# Mutating a minibinder against a Polaribacter DUF4402 protein

The most distinctive residue of this site is a phenylalanine in a strand near the C-terminus, set among glycines and other hydrophobic side chains. It belongs to the target, a DUF4402 domain-containing protein from Polaribacter.

Target sequence, possibly one domain of the protein: MKSLYKYDTYIKLLFLVALCYTKKTSGQPPVLPQRAITVYASQNLNFGLFYDSDGSGGSVTLDSQGNRTVTGTINTLPSYPGTPALFEIKLCQGRAITISYQPTSILTAANGDEIILEIGPTQKGGNGAVFATENNCNFITILRVGGTLIIPPNTKAGIFSGDFEISFDQQ

Starting 76-residue minibinder: MNMRAIVPVLELKNKKPIKEIEDALKKIDKEIEDDEEALKAKYEAMKEIVEKYKDDDDDDDEKPALLYLADVLPKN

Modelled complex:
């Protein structure tokens, strides 16, 4: 509790300044800097363990929730599931994010064999999807991204690796 | 915390492979606690299992099972 009479005078002057200030309208501040979006990739897109029972090929799809489905002679090992890619997105300004990505990528094994990765759809939709997010630097939006592997016939057993690129643009 | 070198002790033979592979991987999971080093060790063990079995061209079946792991780095 303030007991000084000088502080009481200052408080009255501050109220007078505040009243004058509230009558004054000024222009909006400049638009904030362009770097309003931050993205971290915190989890790889991993398909877990799977096998081809006779080498005829097929596909494995891992959805954005981590569930796998297969075609052809491809089978999963249920105890060793995959994980979707995980992006942590912070948007300090703006209201929405547009997702874009190259729809396919190539994964390679040490022996040079190749399989095809089809990206997505993401938890928020496919290529070109737009979603709303919090305009708040303290809020992190999690985006999960699945995919589909296309396994050609006679692909040798092994470990396949590669990368994919996804772009997030604020609106 | 020191991670054990688990995979060299796994003598996996591959023509009954799916259950034996699953059992070996469950054993590794049970021995490795959930922390950052344990998660890396689990992934490395899965890679070593696949590498061990990828060259197994056993002639027991006309078309032997082919074991895969795929791991993809996301970029923004």
């Amino acid at each position: 509790m303030k007991s000084l009479y000088k502080y009481d005078t200052y408080i009255k002057l501050l109220f007078l300044v505040a009243l004058c200030y509230t009558k004054k309208t000024s222009g909006q501040p400049p638009v904030l800097p362009q770097r309003a979006i931050t993205v971290y990739a915190s989890q790889n897109l991993n398909f877990g363990l799977f096998y081809d029972s006779d080498g005829s090929g097929g596909s494995v799809t891992l959805d954005s929730q981590g569930n796998r489905t297969v075609t052809g002679t491809i089978n999963t090992l249920p105890s060793y599931p995959g994980t979707p890619a995980l992006f942590e997105i912070k948007l300090c300004q703006g209201r929405a994010i547009t997702i874009s990505y190259q729809p396919t990528s190539i994964l390679t094994a040490a022996n040079g064999d190749e399989i095809i990765l089809e990206i997505g759809p993401t938890q928020k939709g496919g290529n070109g999807a737009v979603f709303a997010t919090e305009n708040n630097c303290n809020f992190i939006t999690i985006l999960r991204v699945g995919g589909t592997l296309i396994i050609p016939p006679n692909t040798k057993a092994g470990i396949f690796s590669g990368d994919f690129e996804i772009s997030f643009d604020q609106q | 915390m020191n991670m054990r070198a688990i995979v060299p002790v796994l003598e996996l033979k591959n023509k009954k492979p799916i259950k034996e592979i699953e059992d070996a991987l469950k054993k590794i999971d049970k021995e490795i606690e959930d922390d950052e080093e344990a998660l890396k060790a689990k992934y490395e063990a899965m890679k070593e299992i696949v590498e061990k079995y990828k060259d197994d061209d056993d002639d027991d079946d006309e078309k032997p099972a082919l074991l895969y792991l795929a791991d993809v780095l996301p970029k923004n």

All structures and outcomes here are model predictions, plausible but unverified by experiment.

That phenylalanine is the target's Phe160. Mutations are always in the binder, and each variant is built on and compared with the reference, the best design so far. The starting design has no reliable bound pose.

## 1. Lys63→Met

Predicted binding drops after Lys63→Met. This loop position trades a charge for a hydrophobic chain, but neither version docks convincingly, so contacts cannot explain the drop.

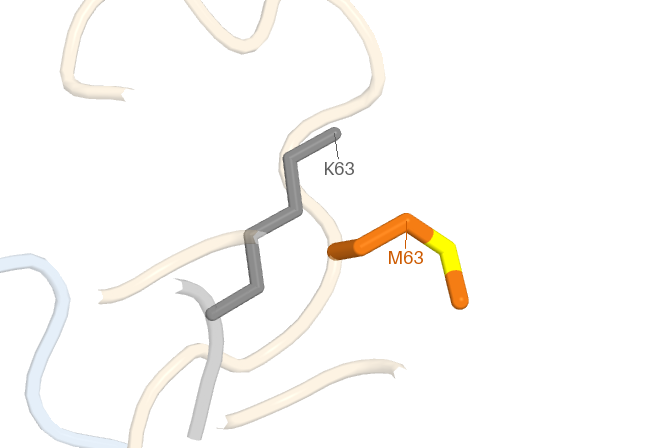
Lys63→Met, with no target residue near enough to draw; close-ups show old side chains in gray, new ones in orange and target residues in blue. Dashes in these pictures mark polar contacts in a single prediction; only those that persist from model to model count as bonds in the text.

## 2. Tyr68→Phe

Tyr68→Phe makes for a worse binder in the model. The second strand keeps its ring and loses a hydroxyl. Without a dependable pose, no lost hydrogen bond can be identified.

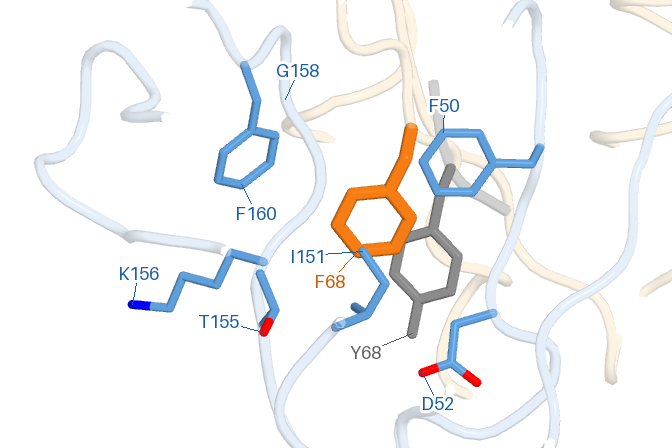
Tyr68→Phe near target Phe50, Asp52, Thr155 and Phe160.

## 3. Ile18→Phe, Tyr43→Glu, Leu73→Phe

Together, Ile18→Phe, Tyr43→Glu and Leu73→Phe are predicted to harm binding. The first helix and second strand each gain a ring, while the second helix swaps one for an acid. The placement stays uncertain.

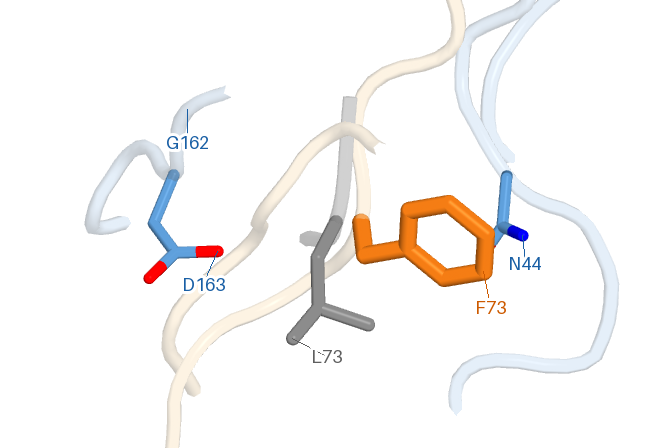
Leu73→Phe near target Asn44, Gly162 and Asp163.

## 4. Ile21→Val, Tyr68→Gln, Pro74→Val

Ile21→Val with Tyr68→Gln and Pro74→Val computes as unfavorable. A first-helix side chain shrinks, and the second strand loses an aromatic ring and a proline. Valine generally suits strands, but no clear pose emerges.

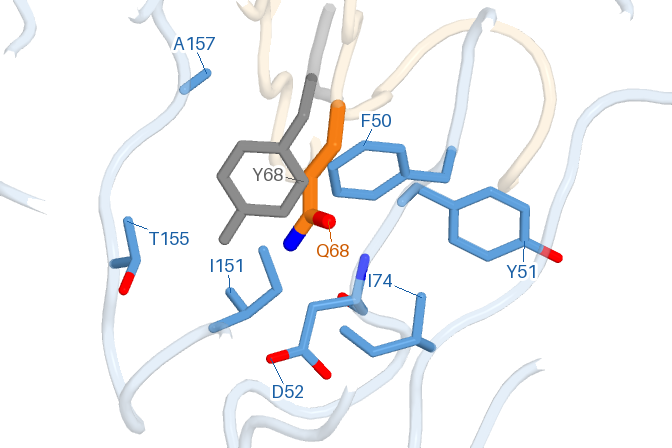
Tyr68→Gln near target Phe50, Tyr51, Ile151 and Thr155.

## 5. Asp71→His

Asp71→His means a predicted loss in complex formation. A small acid in the second strand becomes a larger, mostly neutral ring, with no trustworthy contacts before or after.

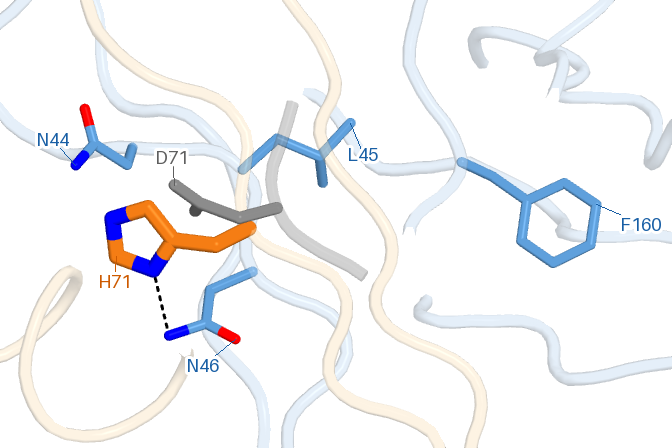
Asp71→His near target Asn44, Leu45, Asn46 and Phe160.

## 6. Val50→Tyr, Val72→His, Pro74→Val

The Val50→Tyr, Val72→His, Pro74→Val variant is, by the model's reckoning, a weaker binder than the reference. Rings replace valines in the second helix and second strand, and that strand again loses its proline. Docking remains unresolved.

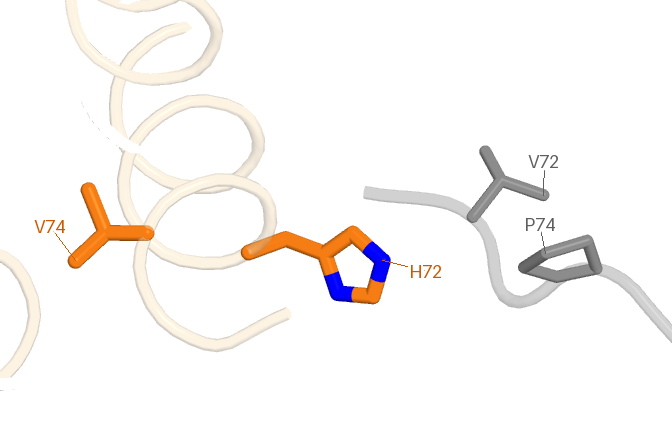
Val72→His and Pro74→Val, with no target residue near enough to draw.

## 7. Tyr43→Asn, Tyr68→Trp, Leu69→Asp

After Tyr43→Asn, Tyr68→Trp and Leu69→Asp, predicted binding is reduced. The second helix loses a ring, and the second strand gains a larger ring beside a new charge. No reliable pose shows why, and the starting design remains the reference.

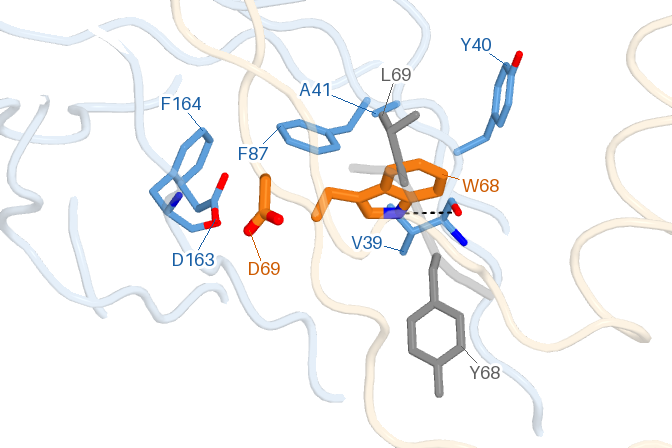
Tyr68→Trp and Leu69→Asp near target Val39, Ala41, Phe87 and Phe164.

## 8. Arg4→Glu

Arg4→Glu makes for a better predicted binder and becomes the reference. The design now has a defined pose, with its second strand hydrogen-bonded to the target's backbone, including at Phe50 and Phe160.

Glu4, in the first strand, has no persistent target contact itself, so the gain looks indirect. The charge reversal may alter the binder's fold or preferred docking, but contacts do not settle it.

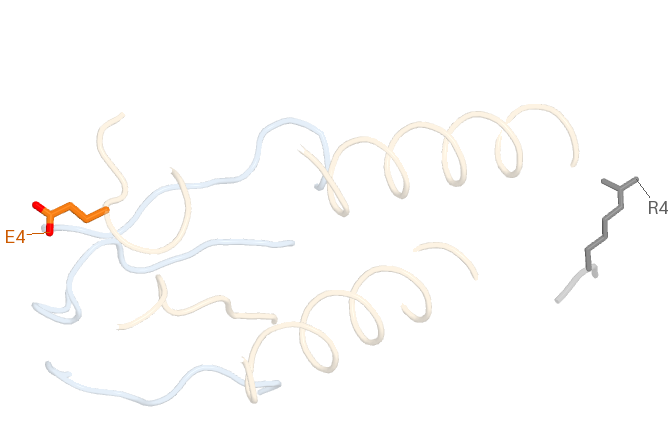
Arg4→Glu, with no target residue near enough to draw.

## 9. Met3→Thr, Leu69→Ser, Asp71→Thr

The combination of Met3→Thr, Leu69→Ser and Asp71→Thr is expected to hurt binding, and the pose becomes unreliable.

In the reference, first-strand Met3 rests on target Tyr51 and Asn75. Leu69 lies against target Gly48 and Leu49 and makes backbone hydrogen bonds to Gly158 and Phe160. Asp71 hydrogen-bonds to target Asn44 and Asn46, with a backbone bond to Phe160. The replacements remove hydrophobic surface and a carboxylate, and either could matter.

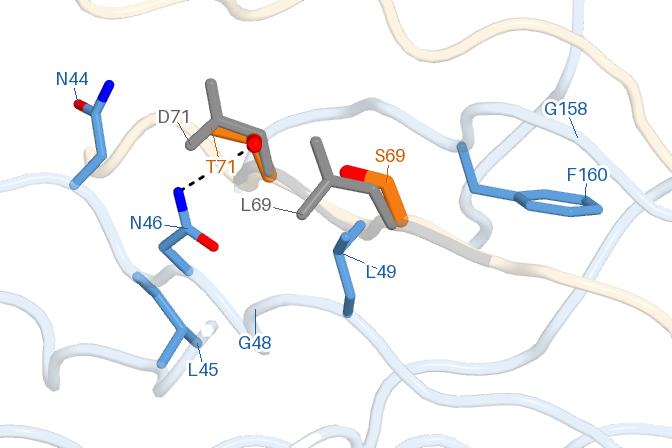
Asp71→Thr and Leu69→Ser near target Asn44, Asn46, Leu49 and Phe160.

## 10. Lys47→Arg, Leu66→Asn, Tyr68→Phe

Lys47→Arg, Leu66→Asn and Tyr68→Phe have little net predicted effect, so the reference stays.

In the second helix, Arg47 leans on target Ile159 as lysine does. Position 66 keeps its backbone bond to target Asp52, while its packing moves from Ala157 to Asp52. Phe68 retains the backbone bond to target Phe50 and tyrosine's contacts with Phe50, Tyr51, Thr155, Lys156, Ala157 and Phe160. It gives up Asp52 and the hydrogen bond to the Thr155 backbone.

Elsewhere, binder Val72 and Asn76 pick up target Phe164 and Phe168, while binder Leu25 leaves target Tyr80. The hydroxyl at 68 seems dispensable in this setting, though other changes may offset its loss.

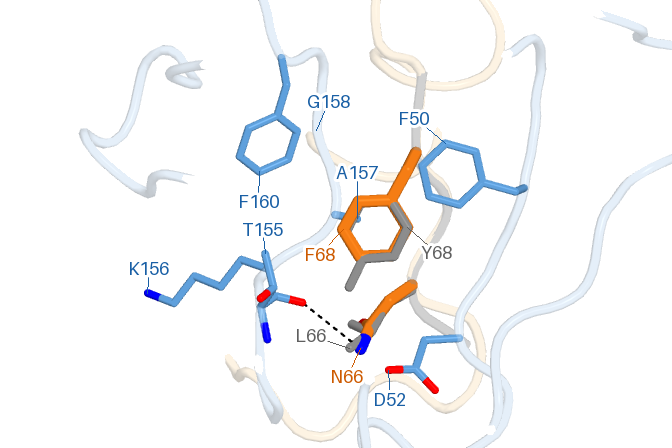
Tyr68→Phe and Leu66→Asn near target Phe50, Asp52, Thr155 and Phe160.

## 11. Lys63→Glu, Tyr68→Leu, Lys75→Arg

Lys63→Glu, Tyr68→Leu and Lys75→Arg bring a large predicted loss, with no dependable pose left.

Lys63 has no lasting contact to lose. Lys75, in a loop, forms a salt bridge with target Asp163 and backbone bonds to Phe164 and Ile166, which arginine could in principle preserve. That makes position 68 a plausible suspect, since leucine lacks the flat face that tyrosine spreads among target Phe50, Tyr51 and Phe160. The mutation is not isolated, though.

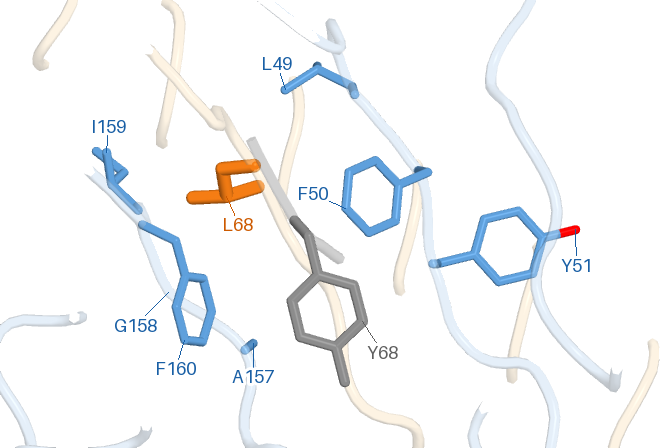
Tyr68→Leu near target Phe50, Tyr51, Ala157 and Phe160.

## 12. Leu66→Gly, Leu67→Phe, Tyr68→Asp

With Leu66→Gly, Leu67→Phe and Tyr68→Asp, the model expects a much weaker binder and can no longer place it reliably.

In the reference, these three residues make backbone bonds to target Asp52, Gly158 and Phe50, respectively. Glycine may loosen the strand, phenylalanine adds bulk, and aspartate puts a charge into largely hydrophobic surroundings near target Asp52. Any of these could contribute.

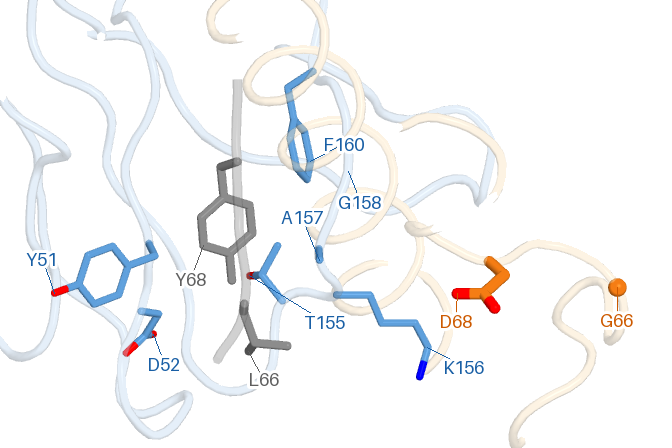
Tyr68→Asp and Leu66→Gly, laid onto the reference pose near target Tyr51, Asp52, Ala157 and Phe160.

## 13. Glu22→Pro, Glu51→Ser, Asp71→Tyr

Modelled binding falls after Glu22→Pro, Glu51→Ser and Asp71→Tyr, and the pose turns uncertain.

In the reference, Glu22 touches target Tyr80 and Glu51 touches target Ile159. Proline tends to disrupt a helix, and serine has less reach. Tyrosine at 71 may fit poorly where aspartate bonds to target Asn44 and Asn46. Every substitution at 71 so far accompanies a decline, but neither tried on this reference comes alone.

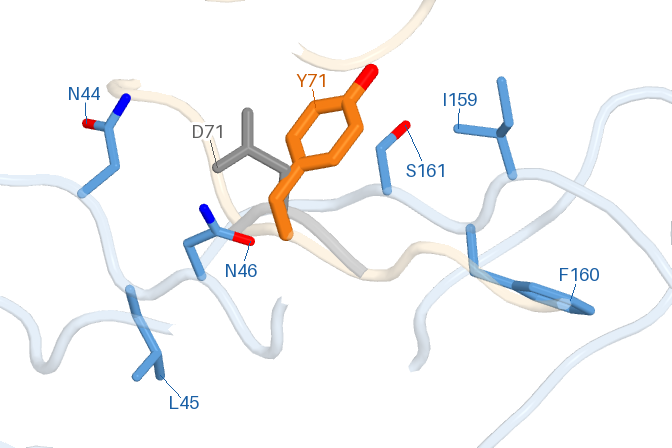
Asp71→Tyr near target Asn44, Asn46, Ile159 and Phe160.

## 14. Ala65→Leu, Leu66→Thr, Leu73→Trp

Ala65→Leu, Leu66→Thr and Leu73→Trp make for a far better predicted binder, which becomes the reference.

All three sit in the second strand. Ala65 only grazes target Tyr51, Asp52 and Ser53, whereas the longer Leu65 settles against the Tyr51 ring. Thr66, a good strand former, keeps the backbone bond to target Asp52 but drops the Ala157 contact. Trp73 lies against target Asn44, giving up leucine's contact with Asp163 and its backbone bonds to Gly162 and Phe164.

The pose also shifts. Binder Met1 now nestles against target Val39 and Phe87 and makes a backbone bond to Ile166. Binder Tyr43 loses target Asn46 and Thr83, and binder Met46 loses target Leu49. The first strand now pairs with the target from Gly158 to Ile166, and the second from Leu45 to Asp52. This arrangement probably underlies the gain, but no single mutation can be credited.

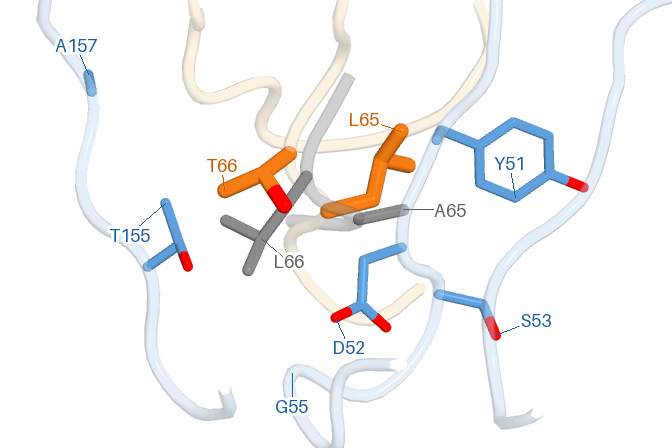
Leu66→Thr and Ala65→Leu near target Tyr51, Asp52, Ser53 and Ala157.

## 15. Val7→Ile

Val7→Ile is predicted to be very harmful to binding, leaving no reliable pose.

Val7, in the first strand, packs against target Leu149 and makes a backbone bond to Phe160. Isoleucine is similarly hydrophobic and just one carbon larger. The likely reading is a tight space, where extra bulk disturbs the strand pairing.

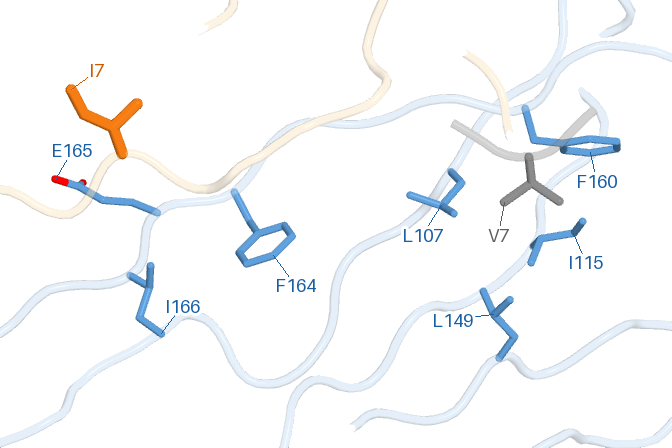
Val7→Ile, laid onto the reference pose near target Leu107, Ile115, Leu149 and Phe160.

## 16. Lys15→Met

Lys15→Met computes as strongly unfavorable, and the docking again becomes uncertain.

Lys15, in a loop, both lies against target Tyr51 and hydrogen-bonds to it. Methionine offers a similar flexible chain without the charged amine, which suggests that the polar tip matters and hydrophobic contact alone is insufficient.

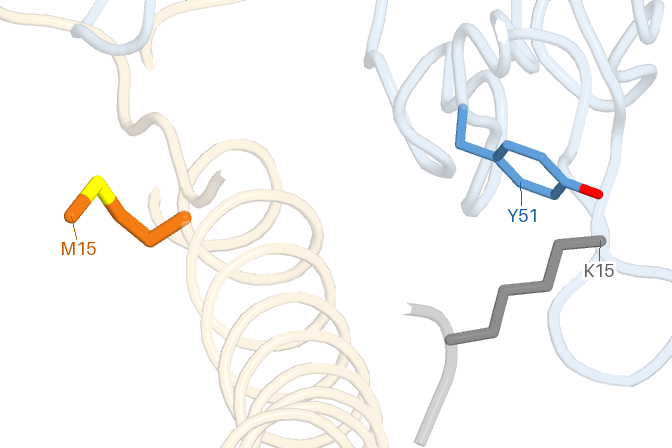
Lys15→Met, laid onto the reference pose beside target Tyr51.

## What this target wants from a binder

The best design is variant 14, carrying Arg4→Glu, Ala65→Leu, Leu66→Thr and Leu73→Trp. It is predicted to bind far better than the start, with a confidently modelled interface.

Final sequence: MNMEAIVPVLELKNKKPIKEIEDALKKIDKEIEDDEEALKAKYEAMKEIVEKYKDDDDDDDEKPLTLYLADVWPKN

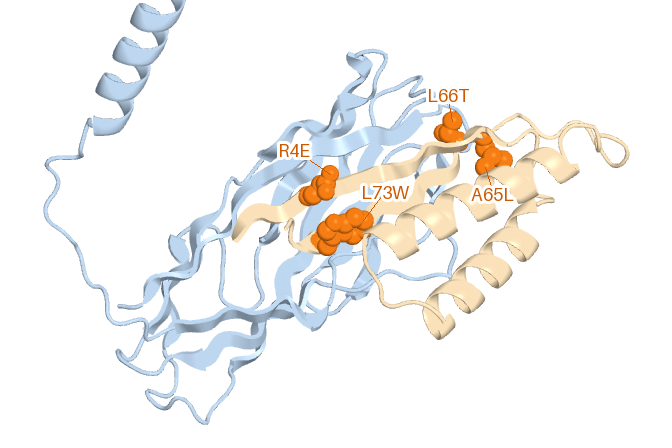
The final complex, with the target in pale blue, the binder in pale orange and side chains that differ from the start as orange spheres.

The predictions favor two binder strands that pair with the target's backbone and present hydrophobic side chains. In the first, Met1 and Met3 cover target Phe87 and Ile166, Ala5 meets Leu107, Val7 meets Leu149, and Val9 reaches Phe160. Position 7 appears to need valine's compact size.

In the second, the model favors an aromatic ring at 68, which ends up against target Phe50, Ile115, Ile151 and Thr155. Binder Leu65 covers target Tyr51, Leu67 and Leu69 share Leu49, Ala70 meets Phe47, Val72 meets Leu45 and Phe164, and Trp73 rests on Asn44.

Polar contacts complete the predicted interface: binder Lys15 with target Tyr51, binder Asp29 and Lys42 with target Tyr80, and binder Lys75 with target Asp163. Binder Glu4 also ends up near that aspartate, so its earlier benefit is no evidence that the site prefers an acid there.

The predictions argue against enlarging Val7 or removing the amine of Lys15. More tentatively, since these changes come in groups, they discourage nonaromatic residues at 68, polar residues at 69, glycine in the pairing strand and proline in the first helix.